Nanobody variants against a HicA family toxin

The target is a type II toxin-antitoxin system HicA family toxin from an Anaerolineae bacterium.

Target sequence: MSKRAKRLQRIRQNPRNVSLRELQAVLEDFGFVLDRSSGSHHSFVGTINGEAVLLTIPLAHPLKAVYVKQALALIDQVVDESDEEVDEEAAHDQE

Starting nanobody, numbered sequentially along the chain: QVQLQESGGGLVQPGGSLRLSCAASGLTIDKYLMSWYRQAPGKERELVATTFSRSGWIQYADSVKGRFTISRDNAKNTVSLQMNSLKPEDTAVYYCNLAMQVEVPQVNYWGQGTQVTVSS

Folding the sequences together gives this model.
Amino acid sequence: MSKRAKRLQRIRQNPRNVSLRELQAVLEDFGFVLDRSSGSHHSFVGTINGEAVLLTIPLAHPLKAVYVKQALALIDQVVDESDEEVDEEAAHDQE
Amino acid sequence: QVQLQESGGGLVQPGGSLRLSCAASGLTIDKYLMSWYRQAPGKERELVATTFSRSGWIQYADSVKGRFTISRDNAKNTVSLQMNSLKPEDTAVYYCNLAMQVEVPQVNYWGQGTQVTVSS
Repeated sequence: MSKRAKRLQRIRQNPRNVSLRELQAVLEDFGFVLDRSSGSHHSFVGTINGEAVLLTIPLAHPLKAVYVKQALALIDQVVDESDEEVDEEAAHDQE
Repeated sequence: QVQLQESGGGLVQPGGSLRLSCAASGLTIDKYLMSWYRQAPGKERELVATTFSRSGWIQYADSVKGRFTISRDNAKNTVSLQMNSLKPEDTAVYYCNLAMQVEVPQVNYWGQGTQVTVSS
């Protein structure tokens, strides 16, 4: 399992305990860029299936799960089978 | 009511230049993703250029890199596309797009389009 597939799997398993750094790493793996001009919000910009996409997430520690799930929904549109591979041993992490 | 109005299209010879402009009303553009798309007859609409902030993120389609420049003027509430070294393959209707995040899929506003024709 690739490093980016492991990061994606971990976030999918526990979207309520995700830091900005973790989500940023996954979003960047899929071509998103953090816009540094943001204030109390973190804006990620990218292209999905030929369309320009904006995802703006309010600052929080950890991030609110609704926004993590929105990021995952965008990523789900562009993942392939190697990114979907699940490590069965990791599927029972504590929540 | 949000409205986007494109202008600046026209007929130009290969190698020529045009500057498209998109005026927004009903909201201020400073926090939104602004893009130009184009659609040639019989083809799918394609992303040409996009910008998020005045000094921030900018992306271009590979086919226009080095020839087209997107810019925005938040004070005038406009986004512009400077098109240089135009080729017949750039012939299309060009659309201005404003994207705002609400949920996935995001909310998009579209202009009516402006025709660009590159022909000798």

All structures here are models, and every effect on binding is a prediction drawn from them rather than a measurement.

The first variant is Trp57Arg, in the binder's CDR2. Predicted affinity shows a large decline from the starting design. The tryptophan lies against target Val33 and Val45, whereas with arginine the model cannot settle on a reliable placement of the binder. These valines offer a nonpolar surface with nothing to balance a charge, so arginine is probably a poor chemical match. The starting design remains the incumbent.

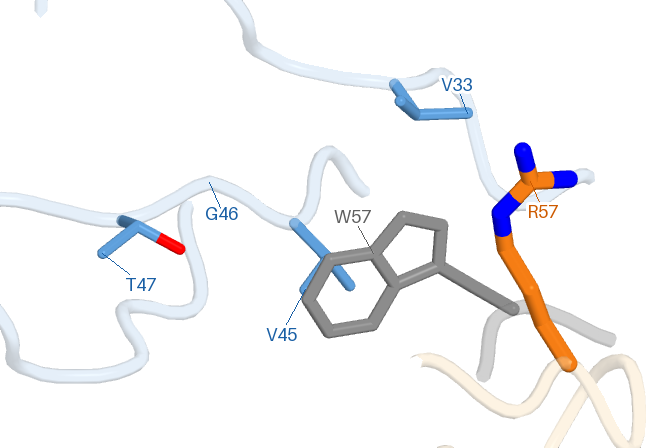
Trp57Arg beside target Val33, Val45, Gly46 and Thr47, with the old side chain in gray, the new one in orange and target residues in blue. These views use one predicted model apiece and draw its polar contacts as dashes; the description keeps to bonds found in a majority of the models.

Next is Gly56Asp, one position earlier in CDR2. For predicted binding to the target, the change is inconsequential. The glycine only grazes target Asp35, and the aspartate makes no consistent contact with the target. Elsewhere, binder Val104 loses its contact with target Leu74. A new acid near Asp35 might be repelled, but this one seems to stay far enough from the interface to cost little. The change is not kept.

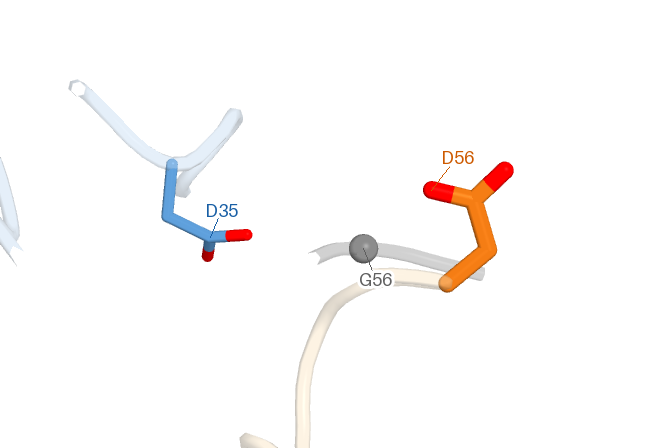
Gly56Asp, shown with target Asp35.

Thr50Val, also in CDR2, gives no real change in computed binding. Valine has nearly the shape of threonine, with a methyl in place of the hydroxyl, and it turns a glancing contact with target Ala52 into proper packing. Binder Val104 again lets go of target Leu74. A little more nonpolar contact with so small a residue apparently adds little, and the incumbent keeps Thr50.

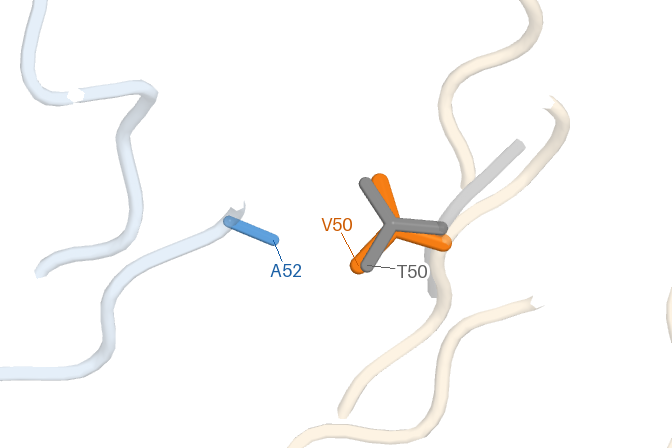
Thr50Val, shown with target Ala52.

Leu33Phe, in CDR1, seems to hurt predicted binding badly. The leucine rests on target Ala52, Val53 and Leu54, a run of strand residues at the center of the interface. With phenylalanine, no trustworthy model of the complex emerges. Both side chains are hydrophobic, so the likely difficulty is fitting a broad, rigid ring into a space that suits a smaller aliphatic group. Leu33 stays.

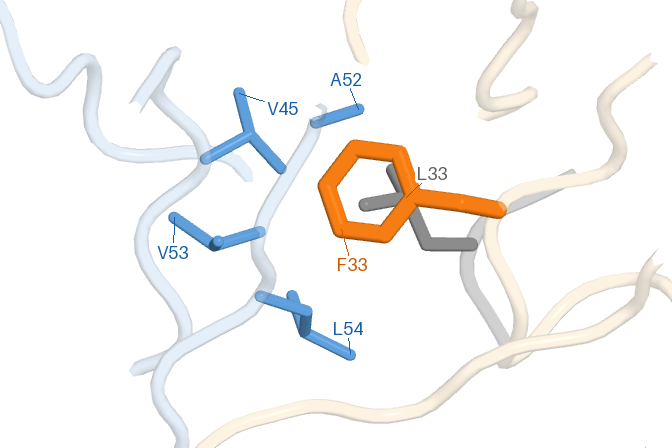
Leu33Phe, shown with target Val45, Ala52, Val53 and Leu54.

It would seem that Phe52Tyr, in CDR2, leaves predicted affinity about where it was. The phenylalanine sits against target Asp35, Ser43, Val45 and Leu54. Tyrosine preserves all of this and adds a hydrogen bond to Ser43, while binder Val104 loses touch with target Leu74. A hydroxyl gives up bonds to water when it bonds to a protein, which may be why the addition brings no net gain. The starting design is still the incumbent.

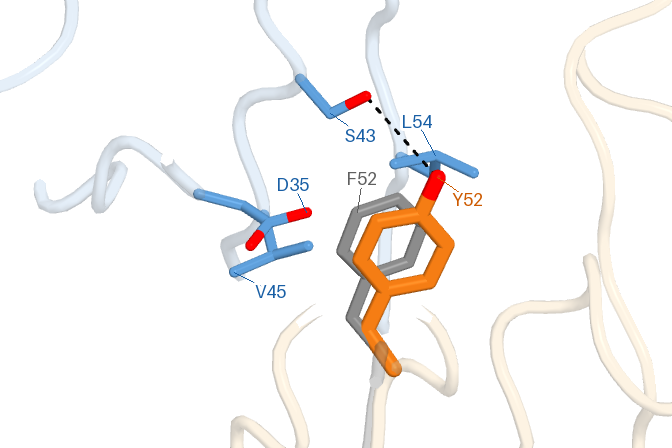
Phe52Tyr, shown with target Asp35, Ser43, Val45 and Leu54.

With Pro105Glu, in CDR3, predicted affinity shows an improvement over the incumbent. The proline has no lasting contact with the target, and the glutamate only brushes target Gln70. The clearer difference is next door, where binder Val104 leaves target Leu74 and gains packing on Val66 and Tyr67 in the target's helix. Proline restricts the backbone, so replacing it plausibly lets the loop settle differently against that helix. Whether glutamate itself matters is untested. This variant becomes the incumbent.

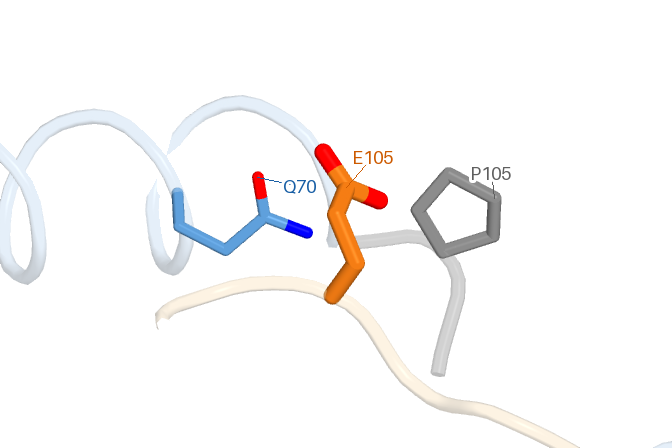
Pro105Glu near target Gln70, with the old binder superimposed on the new pose.

Phe52Tyr is now tried on the incumbent carrying Glu105. For modeled binding, it is again of no consequence. The ring still lies against target Asp35, Ser43, Val45 and Leu54, and the tyrosine again bonds to Ser43. This time Val104 loses nothing, so the earlier result is unlikely to have been a gain masked by a loss in CDR3. The packing that both rings share appears to be what counts, and Phe52 is retained.

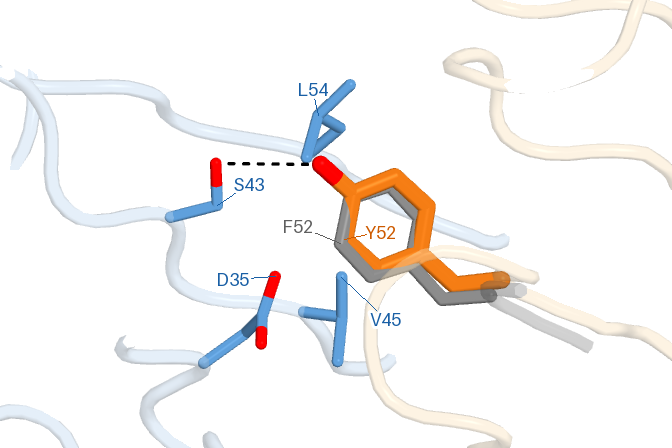
Phe52Tyr in the Glu105 background, shown with target Asp35, Ser43, Val45 and Leu54.

Gln101Leu, in CDR3, yields a much worse binder by prediction. The glutamine lies along target Leu55 and Thr56 and hydrogen bonds to the Thr56 backbone. Leucine packs on target Leu55 and Leu74, and its own backbone bonds to the backbones of target Leu54 and Thr56. These contacts look reasonable and do not explain so large a drop. One possibility is that leucine's forked end, reaching toward Leu74, seats the loop less favorably. The change is dropped.

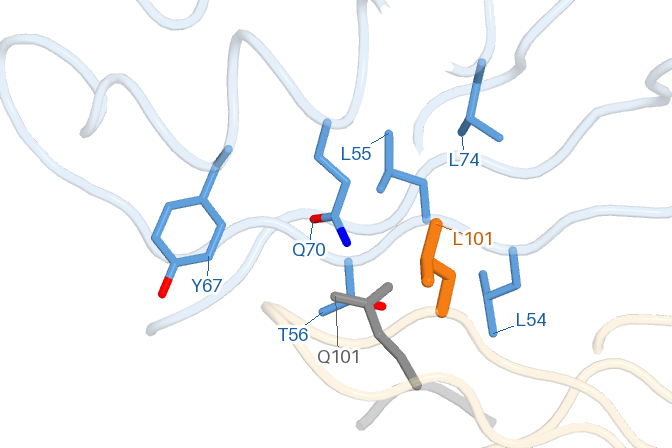
Gln101Leu, shown with target Leu54, Leu55, Thr56, Tyr67, Gln70 and Leu74.

Tyr32Asn, in CDR1, appears to help predicted binding. Neither the tyrosine nor the asparagine makes a steady contact with the target, so the contacts offer no explanation. The position adjoins binder Leu33, and a smaller side chain could influence how CDR1 presents that residue, but this is conjecture. The variant, carrying both Asn32 and Glu105, becomes the incumbent.

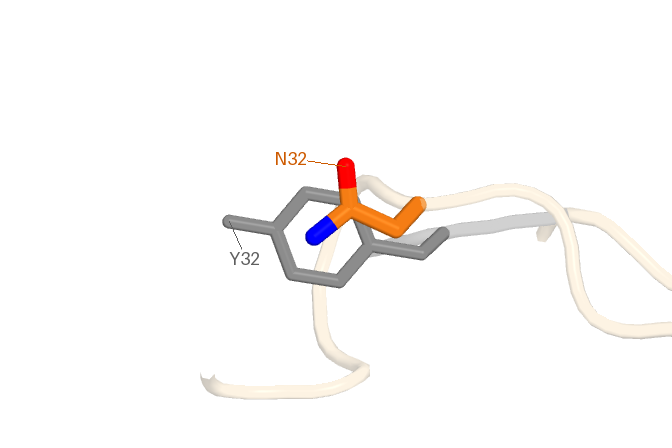
Tyr32Asn, with no target residue close enough to be drawn.

Leu33Ile, it would seem, leaves computed affinity much as it was. Isoleucine keeps the packing on target Ala52, Val53 and Leu54 and also reaches Val45. The surroundings adjust: binder Leu47 moves from target Ala52 to Gly50, binder Ser53 loses its hydrogen bond to target Asp35, and binder Arg54 gains a salt bridge to Asp35 and a hydrogen bond to target Ser37. The site evidently accepts another aliphatic residue of the same size, and these exchanges bring no net benefit. The incumbent keeps leucine.

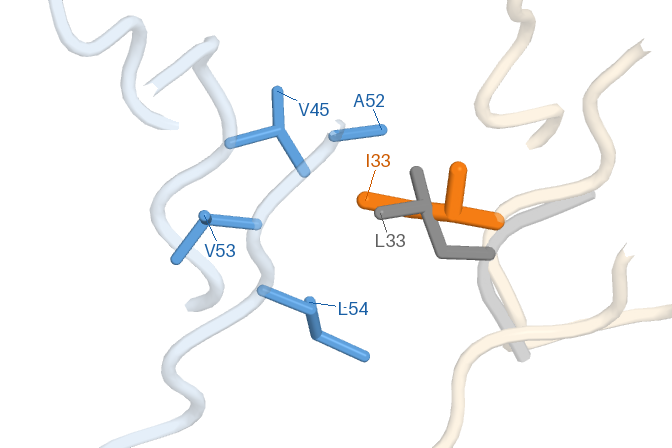
Leu33Ile, shown with target Val45, Ala52, Val53 and Leu54.

Leu33Phe returns, now in the presence of Asn32 and Glu105. Predicted affinity falls far below that of the incumbent. This time the model does place the ring, which packs on target Val45, Ala52 and Val53 but lacks the leucine's contact with Leu54. Isoleucine also reaches Val45 without penalty, while holding on to Leu54. The comparison suggests that the ring is too bulky or too flat to sit properly along this strand. It is discarded again.

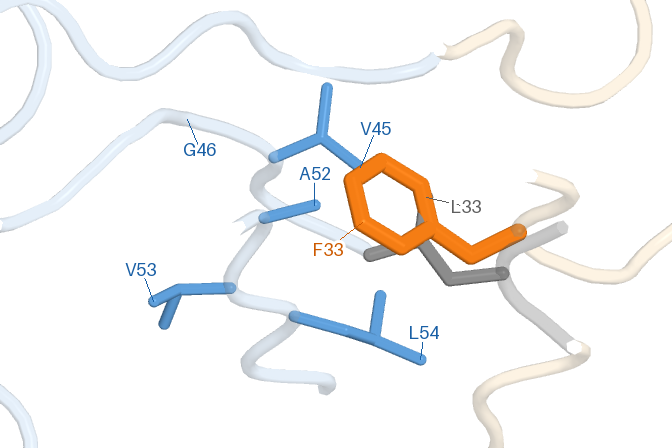
Leu33Phe in the Asn32 and Glu105 background, shown with target Val45, Gly46, Ala52, Val53 and Leu54.

Val104Met, in CDR3, is harmful to predicted binding. Methionine touches the same helix residues as valine, target Val66, Tyr67 and Gln70, and its backbone adds a hydrogen bond to Gln70. The contacts alone therefore do not account for the decline. A long, flexible side chain loses more freedom on binding than a compact one, and it may fit this surface less snugly. Val104 stays.

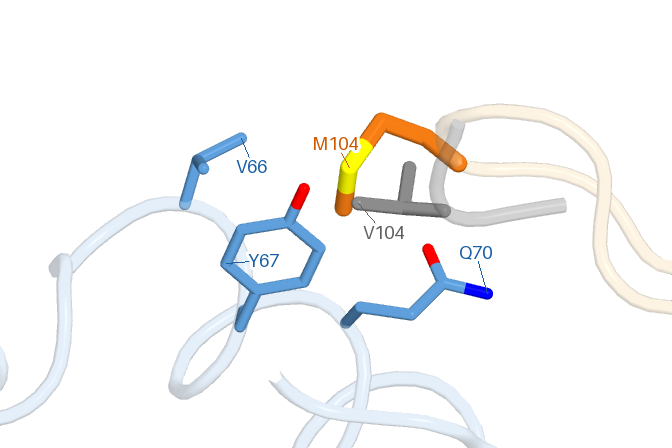
Val104Met, shown with target Val66, Tyr67 and Gln70.

Trp57Leu makes no appreciable difference to modeled binding. In the incumbent, the tryptophan covers target Val33, Val45 and Gly46, and leucine keeps the valines while giving up the glycine. Binder Leu33 also gains contact with target Val45, and binder Ser55 forms a hydrogen bond to target Asp35. Taken with the arginine variant, this suggests that position 57 needs nonpolar cover for the valines more than it needs an aromatic ring. The incumbent is unchanged.

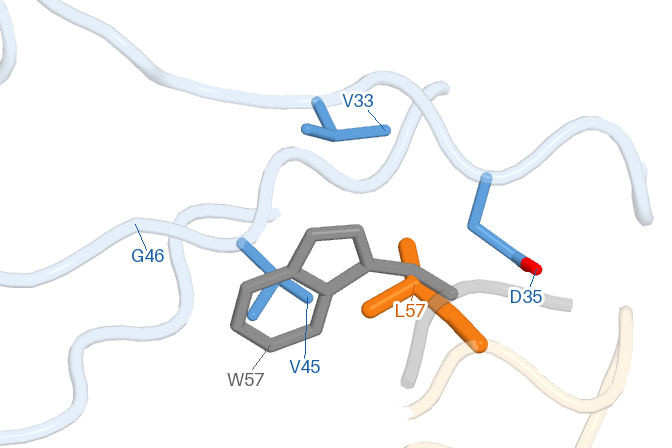
Trp57Leu, shown with target Val33, Asp35, Val45 and Gly46.

Thr50Ser seems not to matter for predicted binding. The incumbent's threonine packs on target Ala52, and serine, lacking the methyl group, only skims it. Since valine was also neutral here, neither adding nor removing a little nonpolar surface appears to count for much. Thr50 remains.

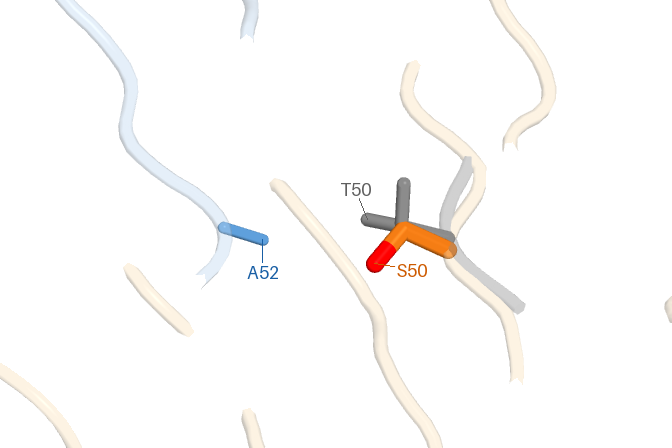
Thr50Ser, shown with target Ala52.

Gln59Leu, at the end of CDR2, would seem to leave predicted affinity at the same level. The glutamine makes only faint contact with target Thr47, while leucine packs against it. This spot lies at the edge of the interface, where a nonpolar side chain probably stays too exposed to water to earn much. The change is not carried forward.

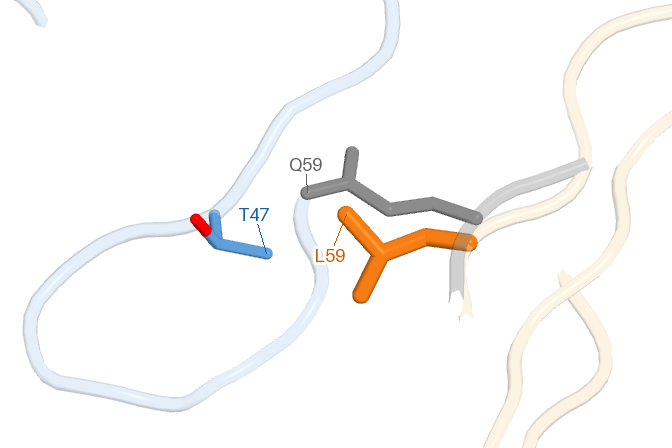
Gln59Leu, shown with target Thr47.

For Gln101Ala, computed affinity shows no real departure from the incumbent. Alanine gives up the hydrogen bond to the target Thr56 backbone and the packing on Leu55, and rests on target Leu54 and Thr56 instead. Binder Gln106 gains packing on target Val53. The glutamine's hydrogen bond thus looks dispensable, and its loss is an unlikely explanation for the leucine result. The incumbent keeps Gln101.

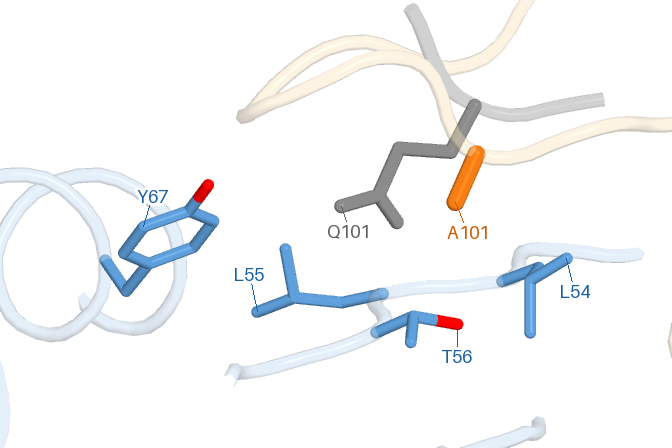
Gln101Ala, shown with target Leu54, Leu55, Thr56 and Tyr67.

Gln101Val is likewise neutral for predicted binding to the target. Valine packs on target Leu54, Leu55 and Thr56 without the glutamine's hydrogen bond, so a nonpolar residue is acceptable here. Of the residues tried, only leucine packs on target Leu74, which points toward its particular shape as the problem, although it was tested before Asn32 was introduced. Gln101 stays.

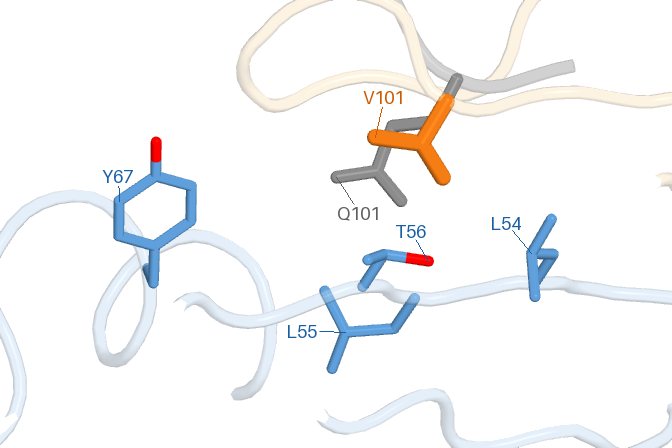
Gln101Val, shown with target Leu54, Leu55, Thr56 and Tyr67.

The best design overall carries Tyr32Asn and Pro105Glu. It is predicted to bind far better than the starting nanobody, and its interface is modeled with confidence.

Final sequence: QVQLQESGGGLVQPGGSLRLSCAASGLTIDKNLMSWYRQAPGKERELVATTFSRSGWIQYADSVKGRFTISRDNAKNTVSLQMNSLKPEDTAVYYCNLAMQVEVEQVNYWGQGTQVTVSS

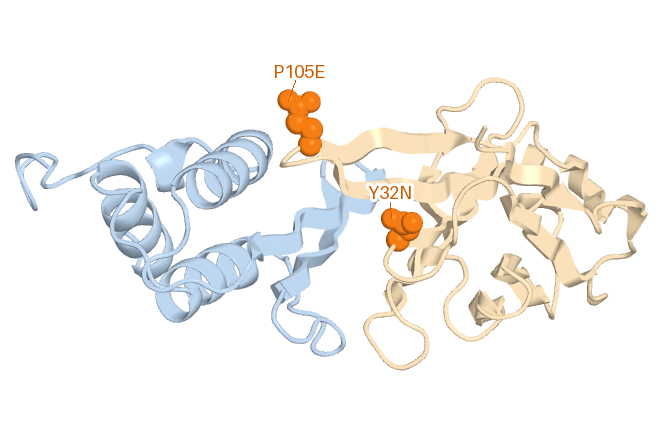
The whole final complex, with the target in pale blue, the binder in pale orange and the side chains that differ from the start, Asn32 and Glu105, as orange spheres.

The predictions favor a binder that covers the target's nonpolar strand surface with well-fitted side chains. Binder position 33 does best with leucine or isoleucine against target Ala52, Val53 and Leu54. Position 52 takes phenylalanine or tyrosine over target Ser43, Val45 and Leu54, and position 57 takes tryptophan or leucine over target Val33 and Val45. In CDR3, compact valine at 104 suits the helix at target Val66, Tyr67 and Gln70, while glutamine, alanine or valine at 101 fits beside target Thr56.

Polar contacts surround this core in the final model. Binder Tyr37 bonds to the backbone of target Ala52, and binder Gln106 to those of Ala52 and Leu54. Binder Arg45 pairs with target Glu51, and binder Ser53 bonds to target Asp35. None of these binder positions was varied, so their individual worth is unknown.

The models disfavor phenylalanine at 33, arginine at 57, leucine at 101 and, less severely, methionine at 104. They give no reward for extra packing at 50 or 59, or for an added hydrogen bond at 52. The predicted gains come instead from glutamate at 105 and asparagine at 32, which have little or no contact with the target but sit beside residues that pack on it, so such neighboring loop positions are worth exploring.